# Designing a nanobody against a Lar family protein

The target was a Lar family restriction alleviation protein from Ruminococcus.

Target sequence: MKWLDNLASIKQLHKAGKCPYCGQENTDYRLLEISSGKGYGDVWCNDCKKPFHISRIEVSETDIREKQLPPELKY

Starting nanobody, numbered sequentially along the chain: QVQLQESGGGLVQAGGSLRLSCAASGRTFILDTMGWFRQAPGKEREFVTAINTGDGSTNYADSVKGRFTISRDNAKNTAYLQMNSLKPEDTAVYYCAGSLIDADSREDEYHYWGQGTQVTVSS

Predicted structure:
């Protein structure tokens, strides 16, 4: 999975990390709660416009990061 | 960042029992799911069972329901597979797997893999 390190970084450090395609750090993410302890999210590169959807993930209150997706992401 | 080590494999008679262990080390708190897959000679690797590390929910392949039980010891970062009523068809290399998401039976949802442990069930 190309986004493996980014997902691990989000869970450990609350940072999206380097884009796996271009290597730049101009990345961001969101994590939203659906139910107690369960969530979803997205991680993306603002330079490459490449995203990854995180469909099922355990989340705590400190993991939650609300952001609107940039409209130019190429899913 | 996460390493998985299986143990407990071996030779057992049909109808017998065996308990596999999977010790996770490294940054184990990032795993949302731990699971087991197996690969018999000449066959593709197949899902056996998984447990969610948060709420403890489990999923089982139909072929093992009622005979196999997955559990986890949170203090030891270890998942266990209790295998009862073993059959020759259960003979395989058993792989522990870990996922950063709430994974199900799809192999491509698992991100970390152990080296495997051989289970041989004789008649």
């Amino acid at each position: 999975m190309k986004w493996l390190d980014n997902l691990a970084s989000i869970k450990q450090l609350h940072k999206a990390g380097k884009c796996p395609y271009c290597g730049q750090e101009n990345t961001d993410y969101r994590l939203l709660e659906i139910s107690s302890g369960k969530g979803y999210g997205d991680v993306w590169c603002n330079d490459c416009k490449k995203p990854f959807h995180i469909s099922r993930i355990e989340v705590s209150e400190t993991d939650i990061r609300e952001k609107q997706l940039p409209p130019e992401l190429k899913y | 960042q996460v390493q998985l080590q299986e143990s407990g494999g071996g030779l057992v008679q049909a109808g017998g029992s065996l308990r596999l262990s999977c010790a996770a080390s490294g940054r184990t708190f990032i795993l949302d799911t731990m699971g087991w897959f197996r690969q018999a000679p000449g066959k593709e690797r197949e899902f056996v069972t998984a447990i969610n590390t948060g709420d403890g929910s489990t999923n089982y392949a139909d072929s093992v329901k009622g005979r196999f039980t997955i559990s986890r010891d949170n203090a030891k970062n270890t998942a266990y597979l209790q295998m009862n009523s073993l059959k020759p068809e259960d003979t395989a290399v058993y792989y522990c797997a870990g996922s950063l998401i709430d994974a199900d039976s799809r192999e491509d949802e698992y991100h970390y893999w152990g080296q495997g442990t051989q289970v041989t069930v004789s008649s």

All structures and binding effects described here come from computational prediction rather than measurement.

## CDR1 and the neighbouring loops

The first trial combined D32→Y in CDR1, D55→W in CDR2 and Y112→W in CDR3. D32 had formed a salt bridge with target K11 and a hydrogen bond to the backbone of target E58. D55 had paired with target K38, while Y112 only grazed target L4 and A8. Computed binding went down.

Y32 lay against target K38 and E58, and W112 against target L4, but W55 found no lasting partner. The new packing probably could not repay the lost salt bridges, and the starting design was kept.

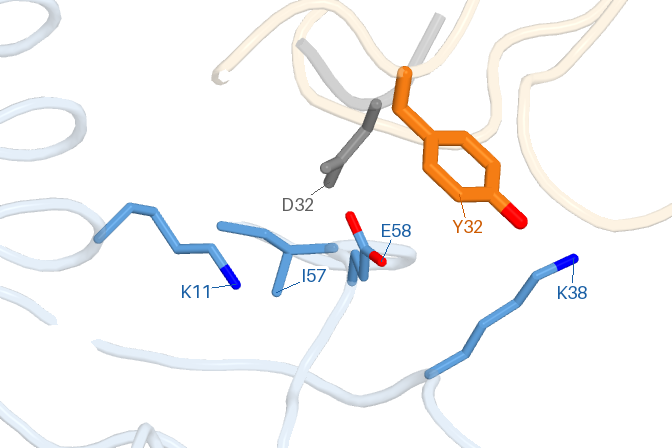
D32→Y, with the old side chain gray, the new one orange, and target K11, K38, I57 and E58 blue. The close-ups each come from a single predicted structure, whose polar contacts are dashed; only those that persist from model to model count as bonds in the text.

Next came R27→I in CDR1, where the arginine had rested on target Q12 and hydrogen-bonded to it. The result was a predicted gain, making this the best design so far. Isoleucine kept the packing without the hydrogen bond, so the contacts alone did not explain the improvement.

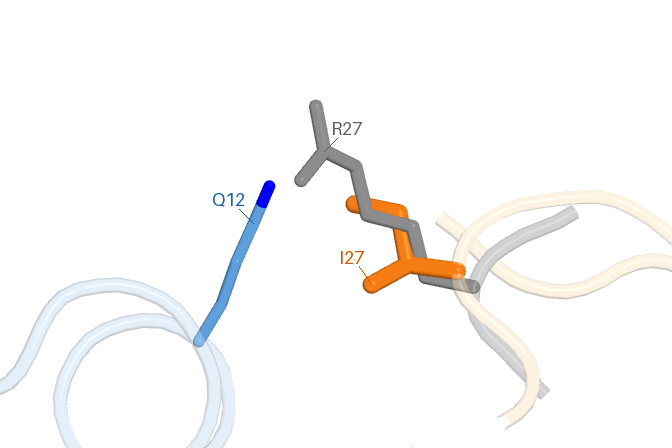
R27→I beside target Q12.

The third trial made I27→H together with D102→L and D104→T in CDR3. I27 had touched target Q12, and D104 had brushed target R56. D102 had hydrogen-bonded to R56 through its backbone and formed a salt bridge with target K38, but sat near the like charge of target E58. The combination was expected to help, and all three substitutions were carried forward.

L102 preserved the backbone bonds and nestled against target K38, R56, I57 and E58, while H27 and T104 made only glancing contact. Leucine plausibly suited the hydrocarbon portions of those side chains and relieved repulsion, although this trial could not assign the credit.

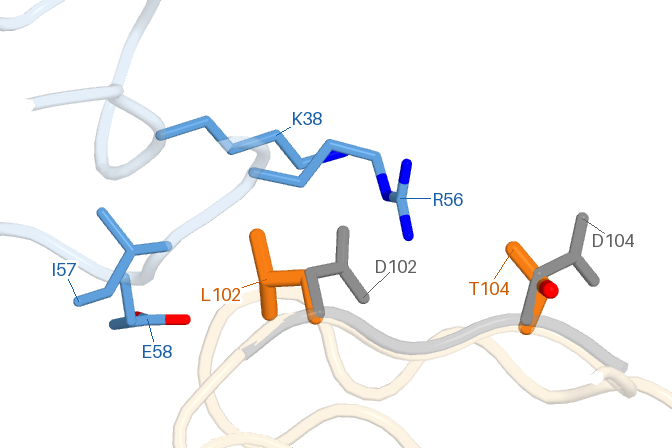
D102→L and D104→T with target K38, R56, I57 and E58.

## Along the target's helix

T28→L in CDR1 was then paired with Y112→L. T28 had skimmed target Q12, and Y112 by now leaned on target L4. Computed binding fell sharply relative to the best design so far.

The backbone of L28 gained a hydrogen bond to Q12, but L112 hardly reached L4, and binder D55 lost its salt bridge with target K38. Those losses may have outweighed the new bond, with either substitution potentially responsible.

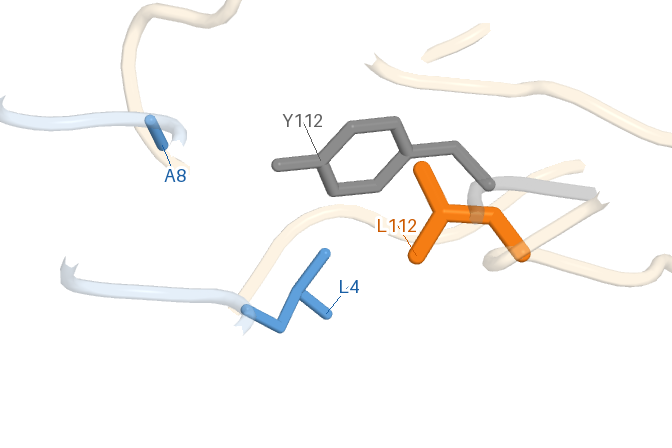
Y112→L near target L4 and A8.

Another trial exchanged aromatic residues through F29→Y in CDR1 and Y112→W. F29 had lain against target K11 and Q12, and Y112 against target L4. The pair was predicted to be very damaging. The nanobody could not be placed reliably on the target, so poor accommodation of the bulkier side chains was only a guess.

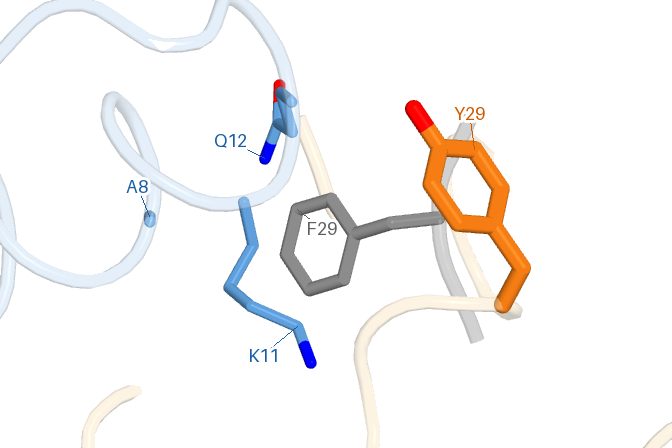
F29→Y with target A8, K11 and Q12.

The sixth trial combined F29→P with L100→S and E109→D in CDR3. F29 had contacted target K11 and Q12, L100 had sat among target L4, L7, A8 and K11, and E109 had formed a salt bridge with target R56. A large predicted loss followed.

No trustworthy bound arrangement emerged. Serine offers little hydrophobic surface, aspartate has less reach than glutamate, and proline constrains a loop, so any of them might have contributed.

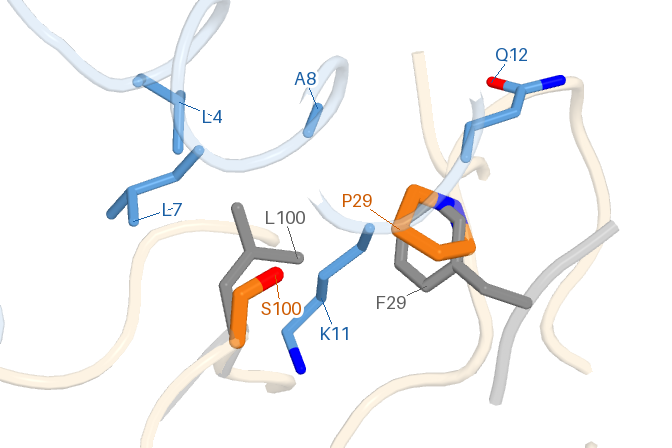
L100→S and F29→P laid onto the earlier design's pose, with target L4, L7, A8, K11 and Q12.

## Around the target's R56 loop and K11

L102→W enlarged the binder side chain lying against target K38, R56, I57 and E58. This substitution was expected to hurt. Tryptophan touched the same residues and retained the backbone hydrogen bonds, leaving no obvious explanation in the contacts. Perhaps its broad, rigid ring fitted less comfortably than a compact aliphatic group.

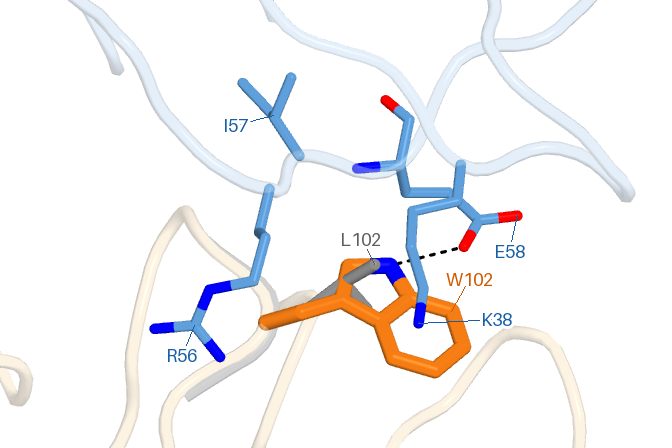
L102→W among target K38, R56, I57 and E58.

E109→Y put an aromatic ring in place of the binder glutamate that had paired with target R56. Computed binding went down steeply. Tyrosine made no persistent contact, and binder L102 also lost a backbone hydrogen bond to R56. The glutamate may have both attracted the arginine and held it in position for that bond.

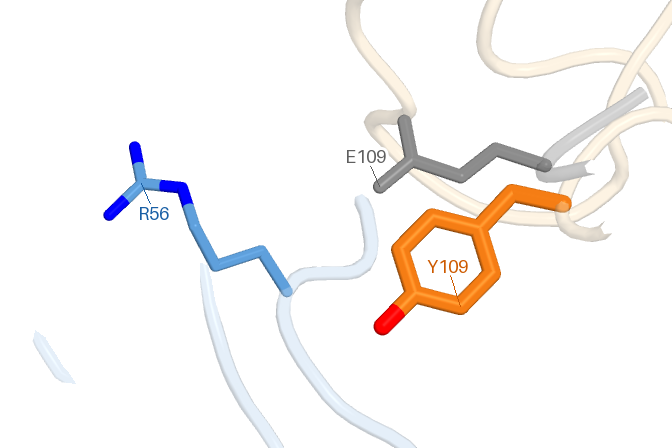
E109→Y near target R56.

Back in CDR1, D32→A trimmed away the carboxylate that had engaged target K11 and the backbone of target E58. The predicted loss was large.

Alanine scarcely touched E58, and binder L100 lost both its packing and its backbone hydrogen bond with K11. This suggested that D32, besides balancing the lysine's charge, steadied its flexible side chain where CDR3 could meet it.

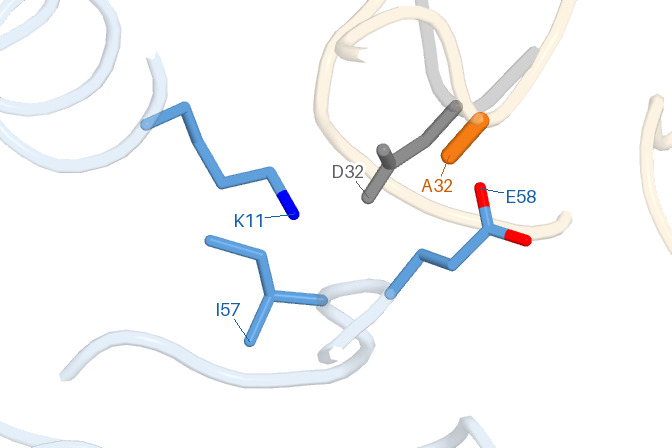
D32→A with target K11, I57 and E58.

In the tenth trial, L102→E replaced the leucine resting on target K38, R56, I57 and E58 with an acid. It was predicted to be strongly damaging.

Glutamate formed a salt bridge with K38 and kept the backbone bonds, but no longer packed against I57 and brought negative charge close to E58. Repulsion and lost hydrophobic contact probably cost more than the salt bridge returned. A charge has to suit all its neighbours.

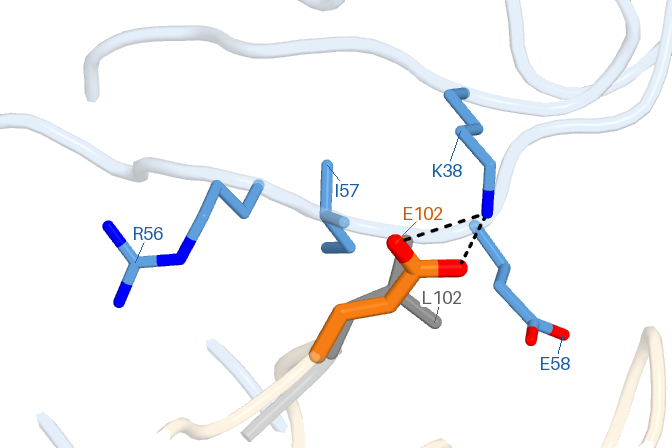
L102→E beside target K38, R56, I57 and E58.

Three CDR3 substitutions followed: L100→G, I101→P and Y112→K. L100 had covered target L4, L7, A8 and K11, with Y112 also on L4, while I101 lightly touched target I54, S55 and R56. Together they were expected to hurt badly.

The modelled complex was too uncertain to read contacts from. Stripping away hydrophobic surface could have been the cause, as could reshaping the loop with adjacent glycine and proline.

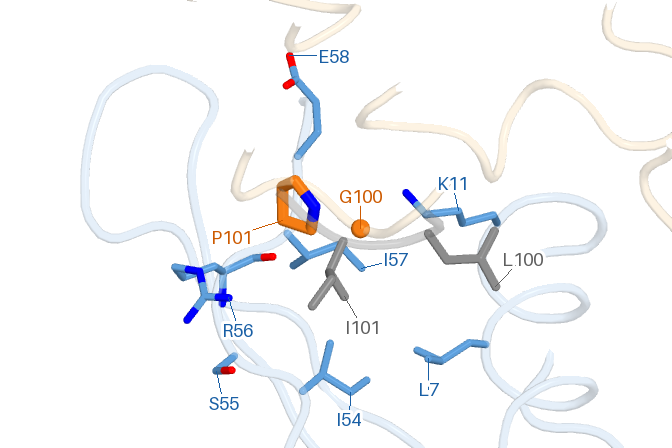
L100→G and I101→P overlaid on the earlier design's pose, with target L7, K11, I54, S55, R56, I57 and E58.

L102→V shortened the side chain that had met target K38, R56, I57 and E58. It was predicted to be tolerated, with essentially no change, and leucine stayed in the best design so far.

Valine retained the same partners and backbone bonds. A few contacts appeared elsewhere, including a hydrogen bond from binder N52 to target E58, without a net benefit. Alongside the tryptophan and glutamate results, this pointed to a preference for modestly sized, nonpolar side chains.

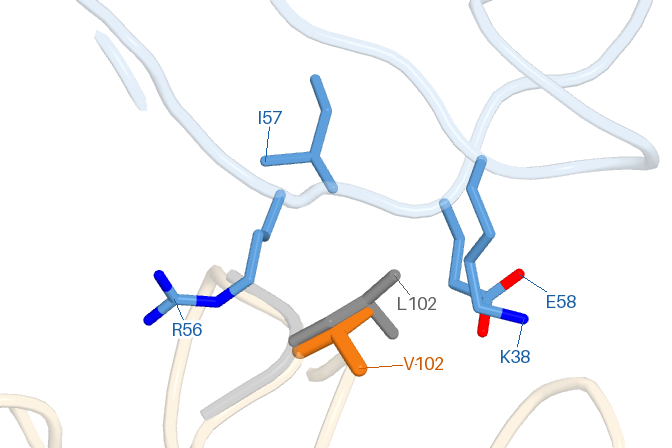
L102→V with target K38, R56, I57 and E58.

With E109→Q, the binder's salt bridge partner for target R56 became a neutral amide of similar shape. Computed binding declined. Like tyrosine, glutamine held no stable contact, and binder L102 again lost a backbone hydrogen bond to R56. The penalty was smaller than with tyrosine, but shape apparently could not stand in for charge.

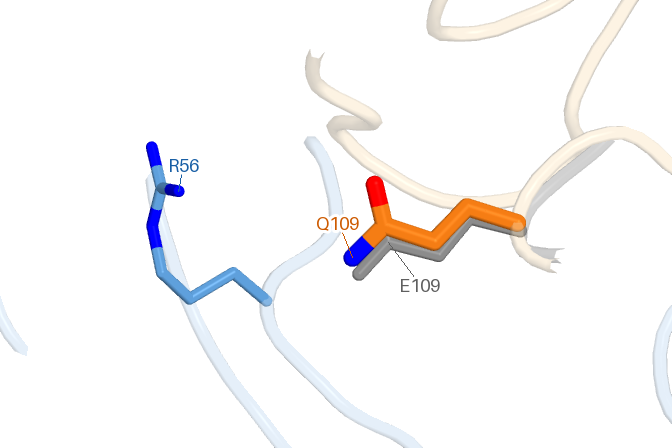
E109→Q beside target R56.

## The CDR1 and CDR3 contact surfaces

The next trial joined T28→A and F29→D in CDR1. T28 had only brushed target Q12, whereas F29 had packed against target K11 and Q12. Computed binding went up, and the variant became the best design so far.

Neither new residue kept in contact with the target, but binder I30 regained packing on Q12. The loop may have settled more favourably against the helix, though the contacts explained little and the two substitutions were not separated.

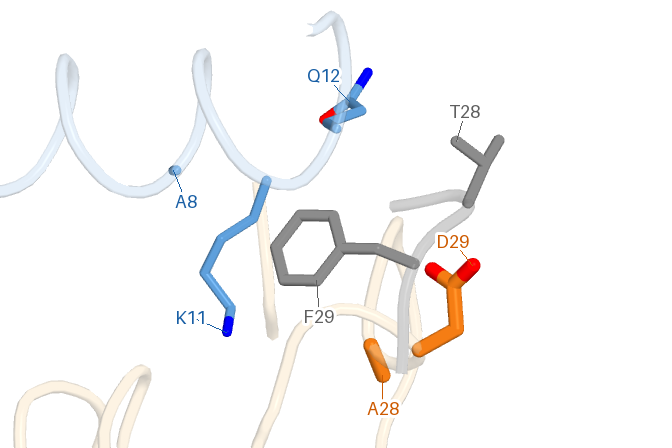
F29→D and T28→A near target A8, K11 and Q12.

On that background came L100→G, L102→S and E109→M. The leucines had packed against the target's helix and R56 loop respectively, and E109 had paired with R56 itself. The outcome was a heavy predicted loss.

No dependable binding position was found. Removing two hydrophobic side chains and a charge probably left CDR3 too little to hold on with, although their individual shares were unknown.

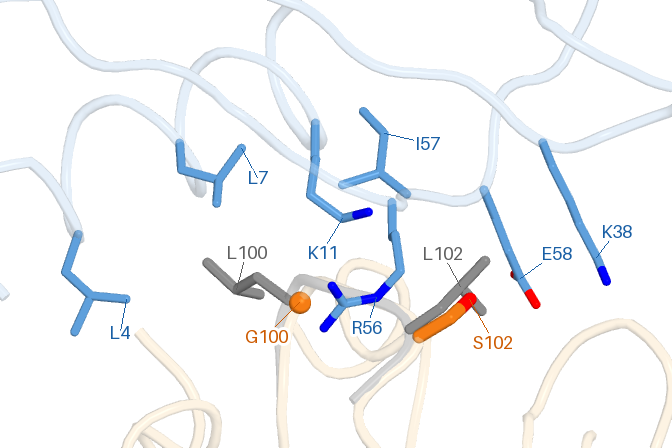
L100→G and L102→S placed on the earlier design's pose, with target L4, L7, K11, K38, R56, I57 and E58.

A CDR1 trial combined H27→D, I30→R and D32→G. H27 by now hydrogen-bonded to target Q12, I30 lay against target A8, K11 and Q12, and D32 linked target K11 and E58. This set was predicted to be highly damaging.

The nanobody's placement was again unresolved. Losing the D32 carboylate was a likely contributor, given the alanine result, and an arginine near target K11 may have added repulsion.

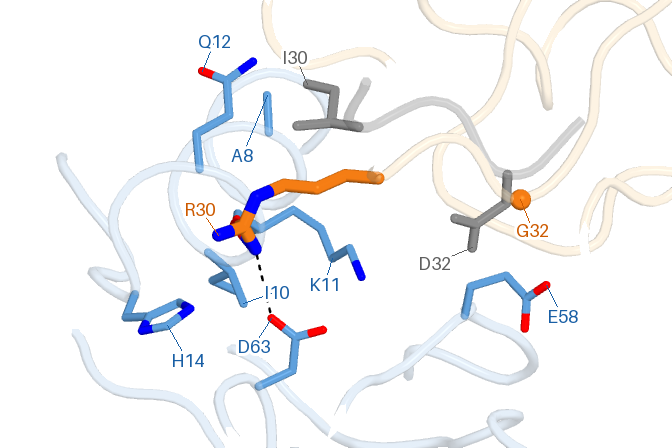
I30→R and D32→G with target A8, I10, K11, Q12, H14, E58 and D63.

## The whole interface

The best design overall came from the fourteenth trial. It carried R27→H, T28→A, F29→D, D102→L and D104→T, with a large predicted gain over the start and a confidently modelled interface.

Final nanobody: QVQLQESGGGLVQAGGSLRLSCAASGHADILDTMGWFRQAPGKEREFVTAINTGDGSTNYADSVKGRFTISRDNAKNTAYLQMNSLKPEDTAVYYCAGSLILATSREDEYHYWGQGTQVTVSS

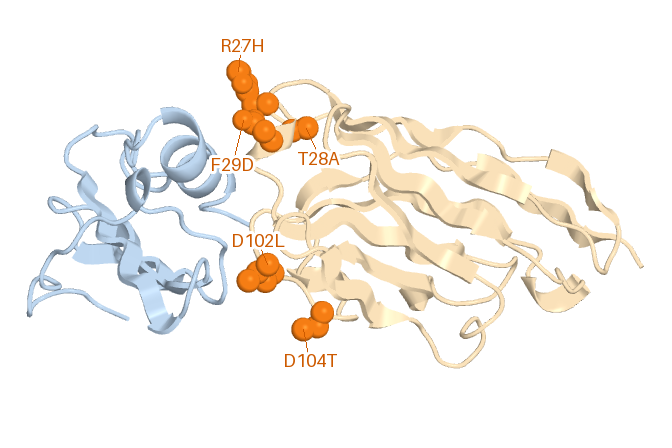
The final complex, with the target pale blue, the binder pale orange and side chains that differ from the start as orange spheres.

The predictions favoured a binder with two well-placed acids: D32 for target K11 and E109 for target R56. Each appeared to support neighbouring contacts as well as its own salt bridge. At binder position 102, they favoured leucine or valine against the target's R56 loop, with the backbone hydrogen-bonded to R56.

On the target's helix, the preferred design kept hydrophobic I30 and L100, with binder Y112 on target L4 and binder H27 on target Q12, although none of these four residues was tested alone. Binder position 29 did not need an aromatic ring. The predictions argued against neutralising either key acid, putting glutamate or tryptophan at 102, and making combined substitutions that stripped hydrophobic side chains from CDR3.